# Minibinder design against the medium/long-chain acyl-CoA thioesterase YigI

Target sequence: MTGDPALDLARKVLDSQPFSRLVGARVTAFGDGEAVLELDVRPELLQQNGFLHGGVLSYAADNAITFAAGTALGPAVLTAGFSIQYVRPAVGRSLIARAAVVHAGRRQAVVRCDLLTTGGDRETDVEGVAGVGDGMGVGDEPGGADEPGRTGRRETLCAVAQGTVLAAEPPRDPAP

Starting binder: HRYSKKELFEAAKSYPIIEWELYFLAKKEGLAEKYNIANDEDMKKLIEILYDPFNDFVSRVLDQ

The predicted pose of the binder on its target:
């Protein structure tokens, strides 16, 4: 992404939302039918079993879908609705919501959003030191360590969403 | 309601979503490469050029 005005404006709009500031969300990509929101996992965002709360996933999907539609329809939009399917427990250091417009008409956009966690292995729990051990090869236990090539971030899909966003104004383009 | 160009400029400076609409309009009209919305003088020119649709949007956001 260049530092173009569109991304800067999306960041300003997100930061103007008190709830987004409470959650700690940020825009990392915006333009050309796409929007990516990220947030860091904090204890306040967890549900009772230590997973990221489904409501946080729904917030991220809702907002990412709306921003992605905004690239095609402008800021005057209303999200008509979205569905979300939780496919894995959300475990990790951060959540990524990647939204992409699948179809944009004159007055509506259909948007898909994938939700993924990064850094999601048992070595990231609050007791992460317990399985680490000391020395080389420590924590080479299956399922407890970073993936091979661990300088890169592993992304694990935790939810999938789709929504429809409507323009709040008359269409700006004439029909073809 | 018809806002003055000065009022529209102040609205765009105060509210990011209003600034976004101006940028969106500029992009649709092919003006975003010529006028840099981050520059105040260019923003004023965009408001002059795009007055009618921009004022319509701002009126819906700020009226009532």
């Amino acid at each position: 992404m260049t530092g173009d005005p569109a991304l800067d404006l999306a960041r300003k709009v997100l930061d103007s939302q008190p709830f987004s500031r409470l959650v700690g969300a940020r825009v990392t990509a915006f333009g050309d039918g796409e929007a990516v929101l990220e947030l860091d996992v904090r204890p306040e965002l967890l549900q009772q079993n230590g997973f990221l709360h489904g409501g946080v996933l729904s917030y991220a999907a809702d907002n990412a879908i709306t921003f992605a539609a905004g690239t095609a329809l402008g800021p005057a939009v209303l999200t008509a609705g979205f569905s979300i399917q939780y496919v894995r427990p959300a475990v990790g250091r951060s959540l990524i919501a990647r939204a992409a417009v699948v179809h944009a008409g004159r007055r509506q956009a259909v948007v898909r959003c994938d939700l993924l966690t990064t850094g999601g292995d048992r070595e990231t729990d609050v007791e992460g030191v317990a399985g680490v051990g000391d020395g080389m090869g420590v924590g080479d236990e299956p399922g407890g360590a970073d993936e091979p090539g661990r300088t890169g971030r592993r992304e694990t899909l935790c939810a999938v969403a789709q929504g429809t966003v409507l323009a709040a104004e008359p269409p700006r383009d004439p029909a073809p | 309601h018809r806002y003055s160009k000065k009022e529209l400029f102040e609205a765009a400076k105060s509210y990011p979503i209003i600034e976004w609409e101006l940028y969106f309009l500029a992009k649709k009209e092919g003006l975003a490469e010529k006028y840099n919305i981050a520059n105040d003088e260019d923003m004023k020119k965009l408001i002059e050029i795009l007055y009618d649709p921009f004022n319509d949007f701002v009126s819906r956001v700020l009226d009532q």

Every structure and effect on binding described here was predicted computationally, not measured.

## Round 1

With I17A/Y23F/F57N, the modelled interface deteriorated sharply. In the starting binder, I17 had touched target P75, Y23 had covered target P5, A6 and L9, and F57 had rested on target P75 and A76. The variant could not be placed reliably. Losing nonpolar surface around target P75 was a plausible cause, though no change was isolated.

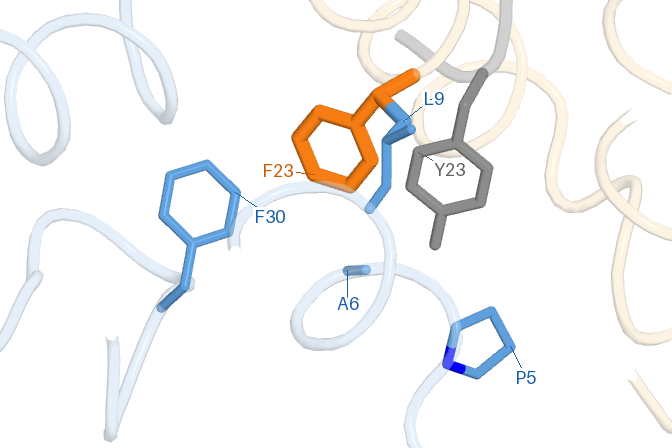
Binder change Y23F, with the old side chain in gray, the new one in orange and target P5, A6, L9 and F30 in blue. Here and below, any dashes link polar atoms that lie close in one sampled model; a bond that most other predictions lack is treated as absent in the text.

## Round 2

E19N/L25I/R60L made the modelled interface deteriorate. Binder N19 still touched target L9 but lost the salt bridge to target K12, while L60 gave up the one to target E169. Binder position 25 had no stable contact either way, so the missing charge pairs were the likelier explanation.

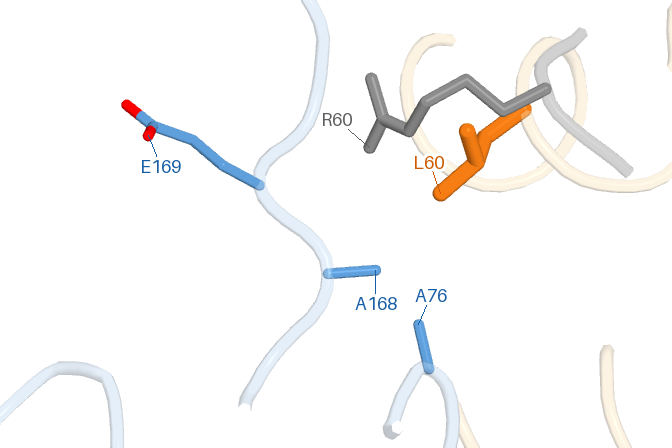
Binder change R60L beside target A76, A168 and E169.

## Round 3

After L8Q/W20F/A38Q, the modelled interface improved, and all three changes entered the running best. Binder W20 had contacted target V13, F30, F67, G70 and P75, whereas the smaller F20 sat against target L9, F30 and P75. Binder R60 also ceased to lie near the like-charged target R172. Neither new glutamine made a lasting contact, suggesting that the ring at position 20 mattered most.

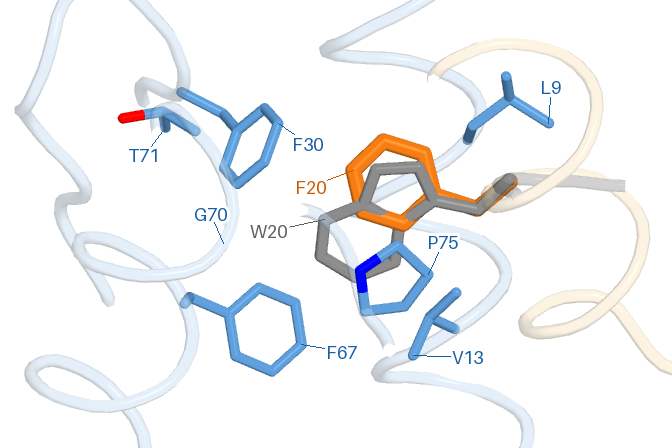
Binder change W20F among target L9, V13, F30, F67 and P75.

## Round 4

Y23E came next, and the modelled interface deteriorated severely. The binder's tyrosine had lain across target P5, A6 and L9; with glutamate, no dependable arrangement emerged. A charged carboxylate probably made a poor substitute for a ring on this nonpolar patch.

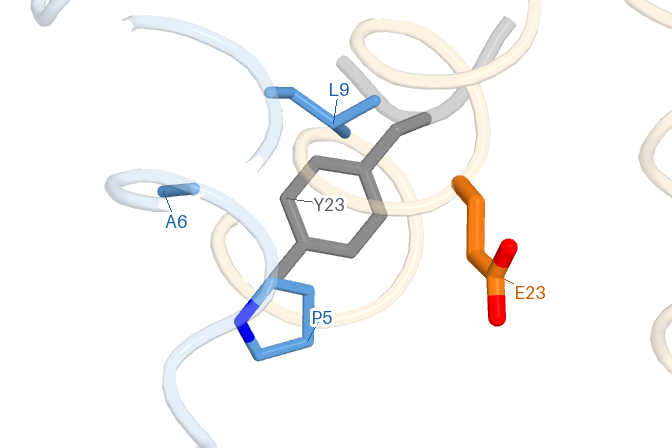
Binder change Y23E, laid onto the earlier design's pose, with target P5, A6 and L9.

## Round 5

Under Q8L/E19K/F20W, the modelled interface deteriorated. Binder K19 kept contact with target L9 but, being positive, could not pair with target K12. W20 resumed its original contacts, L8 stayed off the interface, and binder R60 reached target P171. Both the charge reversal and the larger ring may have contributed.

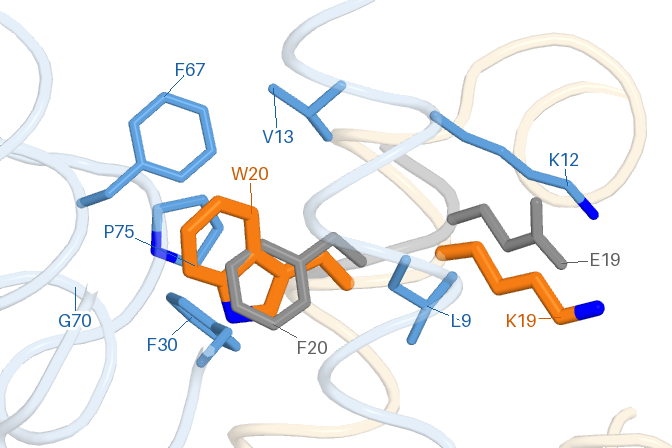
Binder changes F20W and E19K with target L9, K12, V13, F30 and P75.

## Round 6

The combination I17N/E19L/F20W caused the modelled interface to deteriorate greatly. Binder I17 had packed against target P75, but the polar N17 only grazed target V13 and P75. Binder L19 retained target L9 without the salt bridge, and W20 again reached target V13 and F67. Looser packing at position 17 may have compounded the other changes.

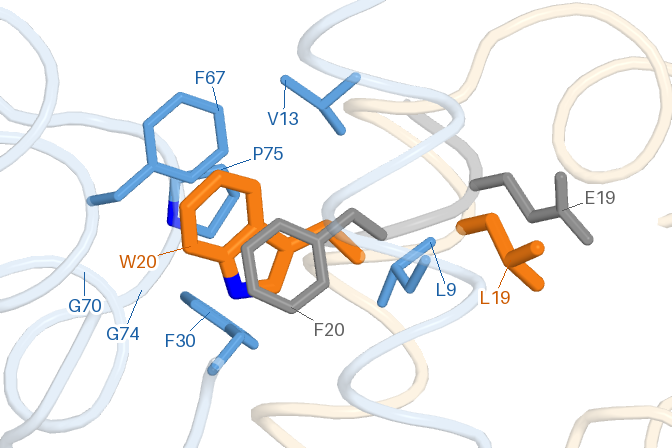
Binder changes F20W and E19L with target L9, V13, F30, F67 and P75.

## Round 7

With R60V alone, the modelled interface deteriorated steeply. In the running best, R60 on the binder's third helix leaned on target A168; the variant had no trustworthy placement. That contact hardly explained so large a loss. Valine's branched side chain may also have unsettled the helix, which would fit the milder result with helix-friendly leucine in round 2.

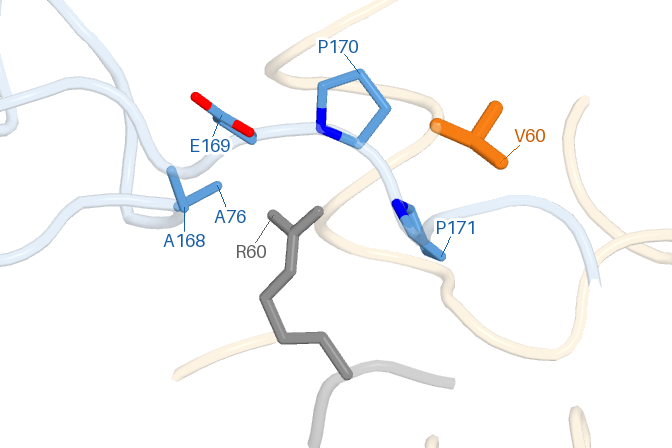
Binder change R60V, superposed on the earlier design's pose, near target A76, A168 and E169.

## Round 8

F20R was tried, and the modelled interface deteriorated drastically. Binder F20 had nestled among target L9, F30 and P75, while the arginine variant could not be positioned with confidence. Burying a positive charge among these hydrophobic residues was presumably too costly.

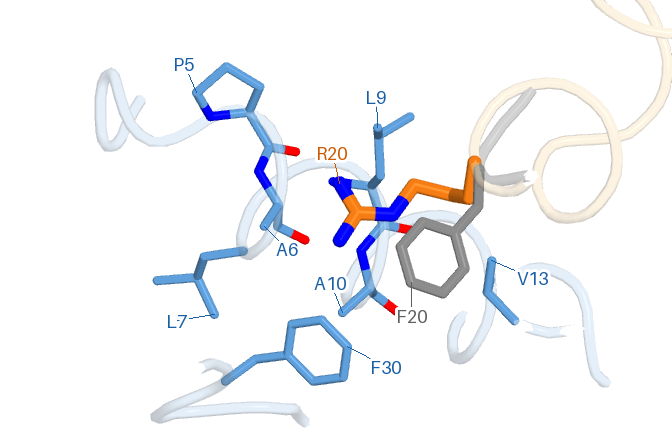
Binder change F20R, laid onto the earlier design's pose, with target A6, L9, V13 and F30.

## Round 9

Following F24L, the modelled interface deteriorated markedly. Binder F24 had lain along target A72, L73, G74 and P75, and leucine yielded no reliable complex. This stretch, where glycine leaves the backbone accessible, probably suited a broad, flat ring.

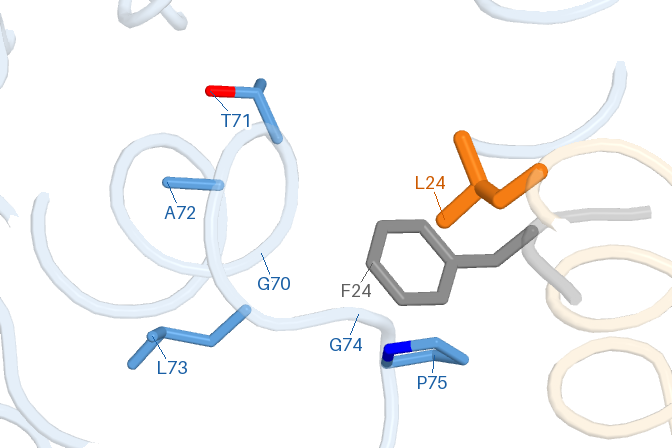
Binder change F24L next to target A72, L73, G74 and P75.

## Round 10

When F24I was made, the modelled interface deteriorated sharply. Of the target stretch from A72 to P75, binder I24 touched only G74. Together with round 9, this suggested that the position needed phenylalanine's reach and shape as well as its hydrophobicity.

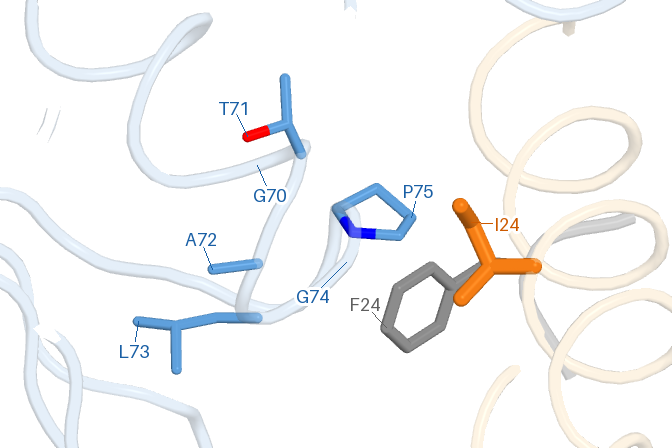
Binder change F24I alongside target residues G70 to P75.

## Round 11

With I37V, the modelled interface improved, and the change joined the running best. I37, in a binder loop, had made no stable target contact, but V37 packed against target L9. Binder Q38 also gained contact with target L9, and binder F20 with target G74. The shorter side chain may have let the loop settle closer.

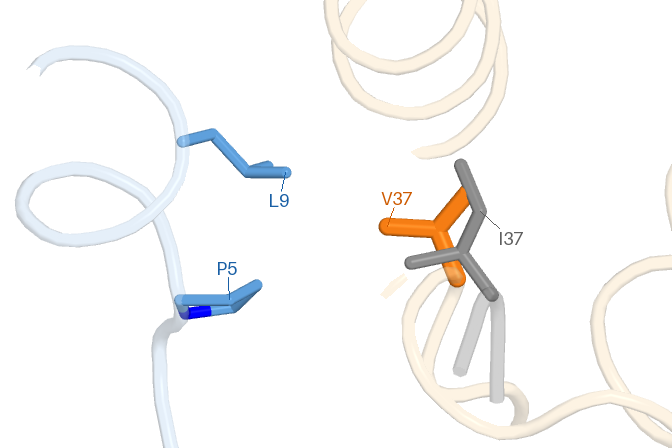
Binder change I37V near target P5 and L9.

## Round 12

F20W on its own made the modelled interface deteriorate severely. The binder's tryptophan kept target F30 and P75 but exchanged target L9 and G74 for V13, F67 and G70. Binder Q38 also lost target L9. Although the larger ring reached more residues, it may have disturbed the fit nearby. This result supported W20F as a source of the gain in round 3.

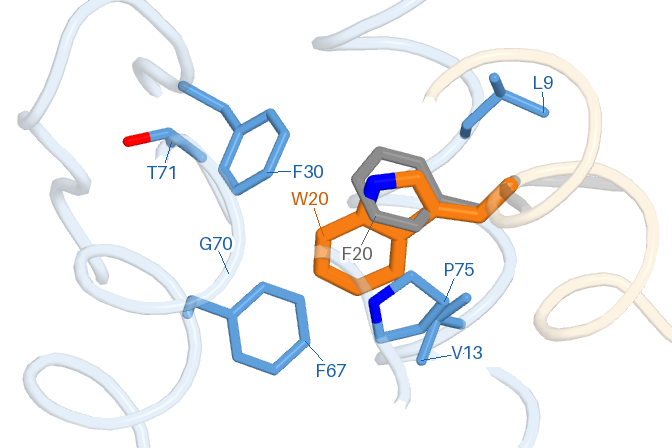
Binder change F20W among target L9, V13, F30, F67, G70 and P75.

## Round 13

After F20W/Y23W/Q38M, the modelled interface deteriorated, and the binder shifted. Its W23 reached target F30 and T71 but lost target P5 and the tyrosine's hydrogen bond to target D4. Binder M38 touched target P5, D8, L9 and K12, without glutamine's hydrogen bond to D8.

This time binder W20 kept target L9, while binder N36 met target P5 and binder R60 met target P170. The added packing may explain why the loss was smaller than with F20W alone.

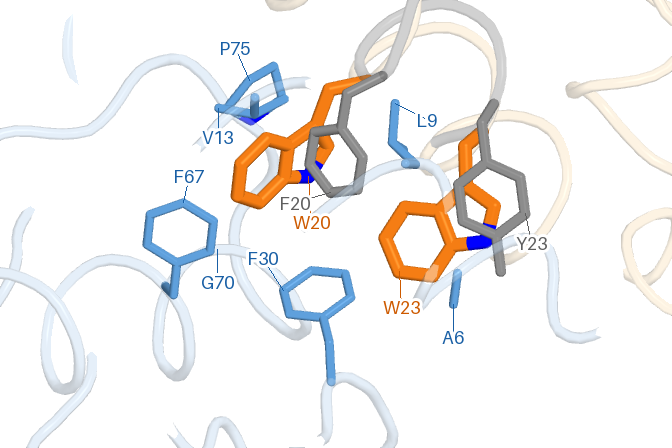
Binder changes F20W and Y23W with target A6, L9, V13, F30 and P75.

## Round 14

Y23L led the modelled interface to deteriorate. Binder L23 still covered target P5, A6 and L9 but had no hydroxyl to offer target D4. The salt bridge from binder E19 to target K12 disappeared too, as did the contact between binder Q38 and target L9. Retained nonpolar packing probably made leucine less damaging than glutamate had been.

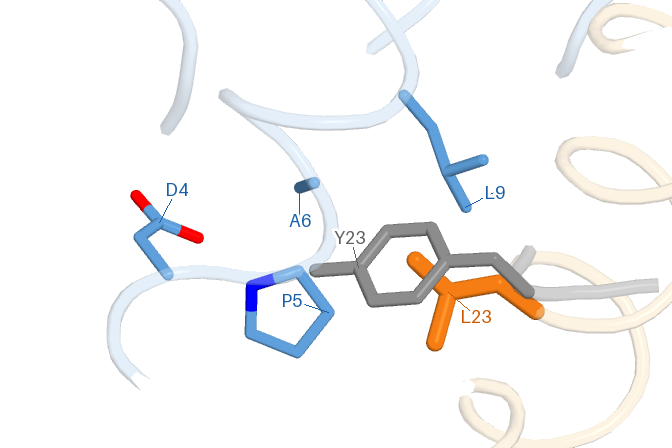
Binder change Y23L beside target D4, P5, A6 and L9.

## Round 15

With F20L, the modelled interface deteriorated greatly. Binder L20 kept target L9, F30 and P75 and traded target G74 for V13. Meanwhile binder F24 left target A72 and L73 and touched target F30. The ring at position 20 thus appeared to help hold its aromatic neighbor in place.

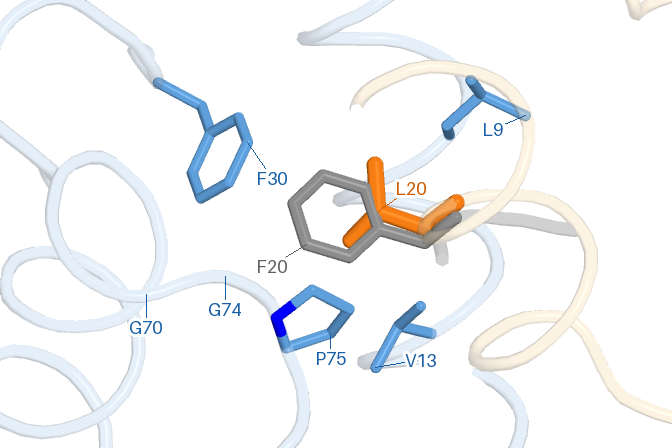
Binder change F20L among target L9, V13, F30, G74 and P75.

## Round 16

K27P followed, and the modelled interface deteriorated steeply. Binder K27 had only brushed target D4, yet the variant could not be placed convincingly. Proline lacks the backbone hydrogen bond donor that a helix relies on, so it likely distorted the binder's second helix, which carried F20, Y23 and F24.

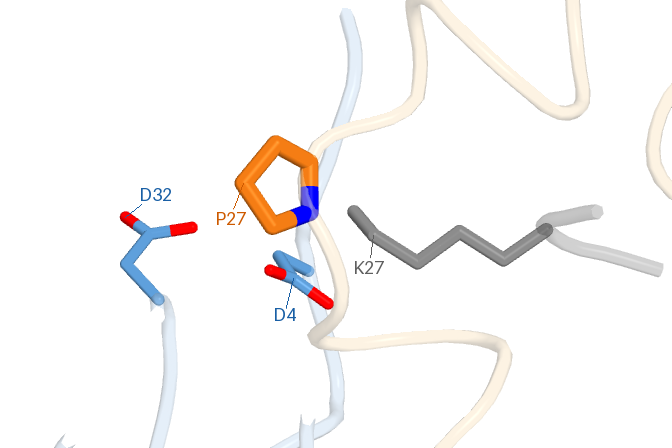
Binder change K27P, superposed on the earlier design's pose, near target D4 and D32.

## Round 17

Under I17E/E19K/F20N, the modelled interface deteriorated drastically, leaving no credible placement. Binder I17 had touched target V13 and P75, E19 had paired with target K12, and F20 had met target L9, F30, G74 and P75. Polar groups on a nonpolar surface and a reversed charge could all have hurt, but their effects were not separable.

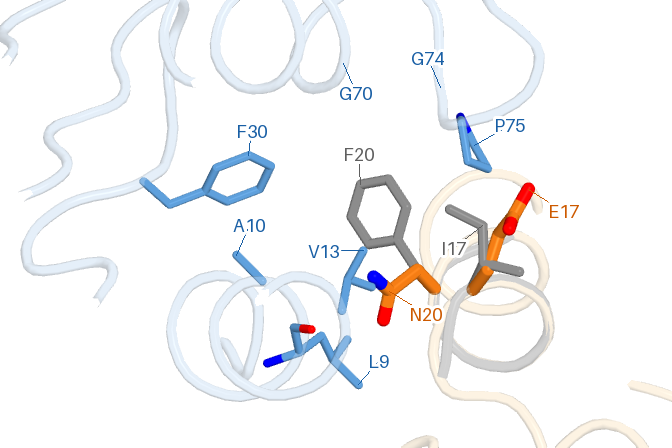
Binder changes F20N and I17E, laid onto the earlier design's pose, with target L9, V13, F30 and P75.

## The final design

The overall best came from round 11 and carried L8Q/W20F/I37V/A38Q. Its modelled interface was confidently predicted and greatly improved over the start.

Final binder: HRYSKKEQFEAAKSYPIIEFELYFLAKKEGLAEKYNVQNDEDMKKLIEILYDPFNDFVSRVLDQ

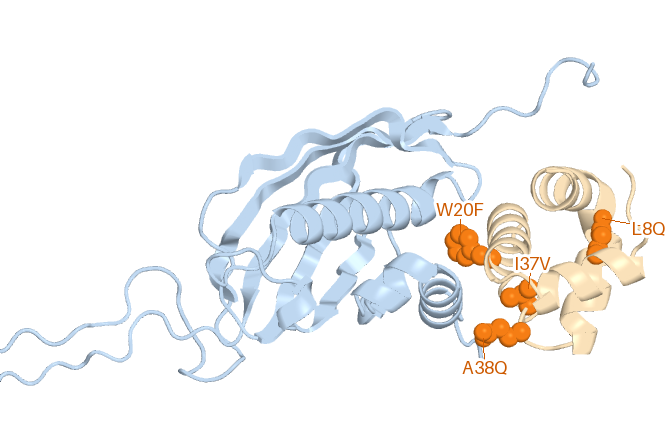
The whole final complex, with the target in pale blue, the binder in pale orange and side chains that differ from the start as orange spheres.

## What the target wants from a binder

The predictions favored a largely nonpolar face on the binder's second helix, built around three rings. F20 sat against target L9, F30, G74 and P75, where tryptophan, leucine and arginine all fared much worse. Y23 covered target P5, A6 and L9 and hydrogen bonded to target D4. F24 lay along target A72 to G74, and neither leucine nor isoleucine could replace it.

Around these, binder P16 met target K12, V13 and S16, while binder I17, E21 and F57 gathered at target P75. The favored design kept hydrophobic residues at 17 and 57 and an acid at 19 facing target K12, although those positions were only changed in combinations. In the binder's loop, valine was preferred to isoleucine at 37, beside target L9, and Q38 hydrogen bonded to target D8. Binder R60 appeared worth keeping despite having no stable contact in the final model.

The predictions disfavored charged or small polar residues at the hydrophobic positions, loss of the aromatic rings, extra bulk at position 20, and proline within the main contact helix.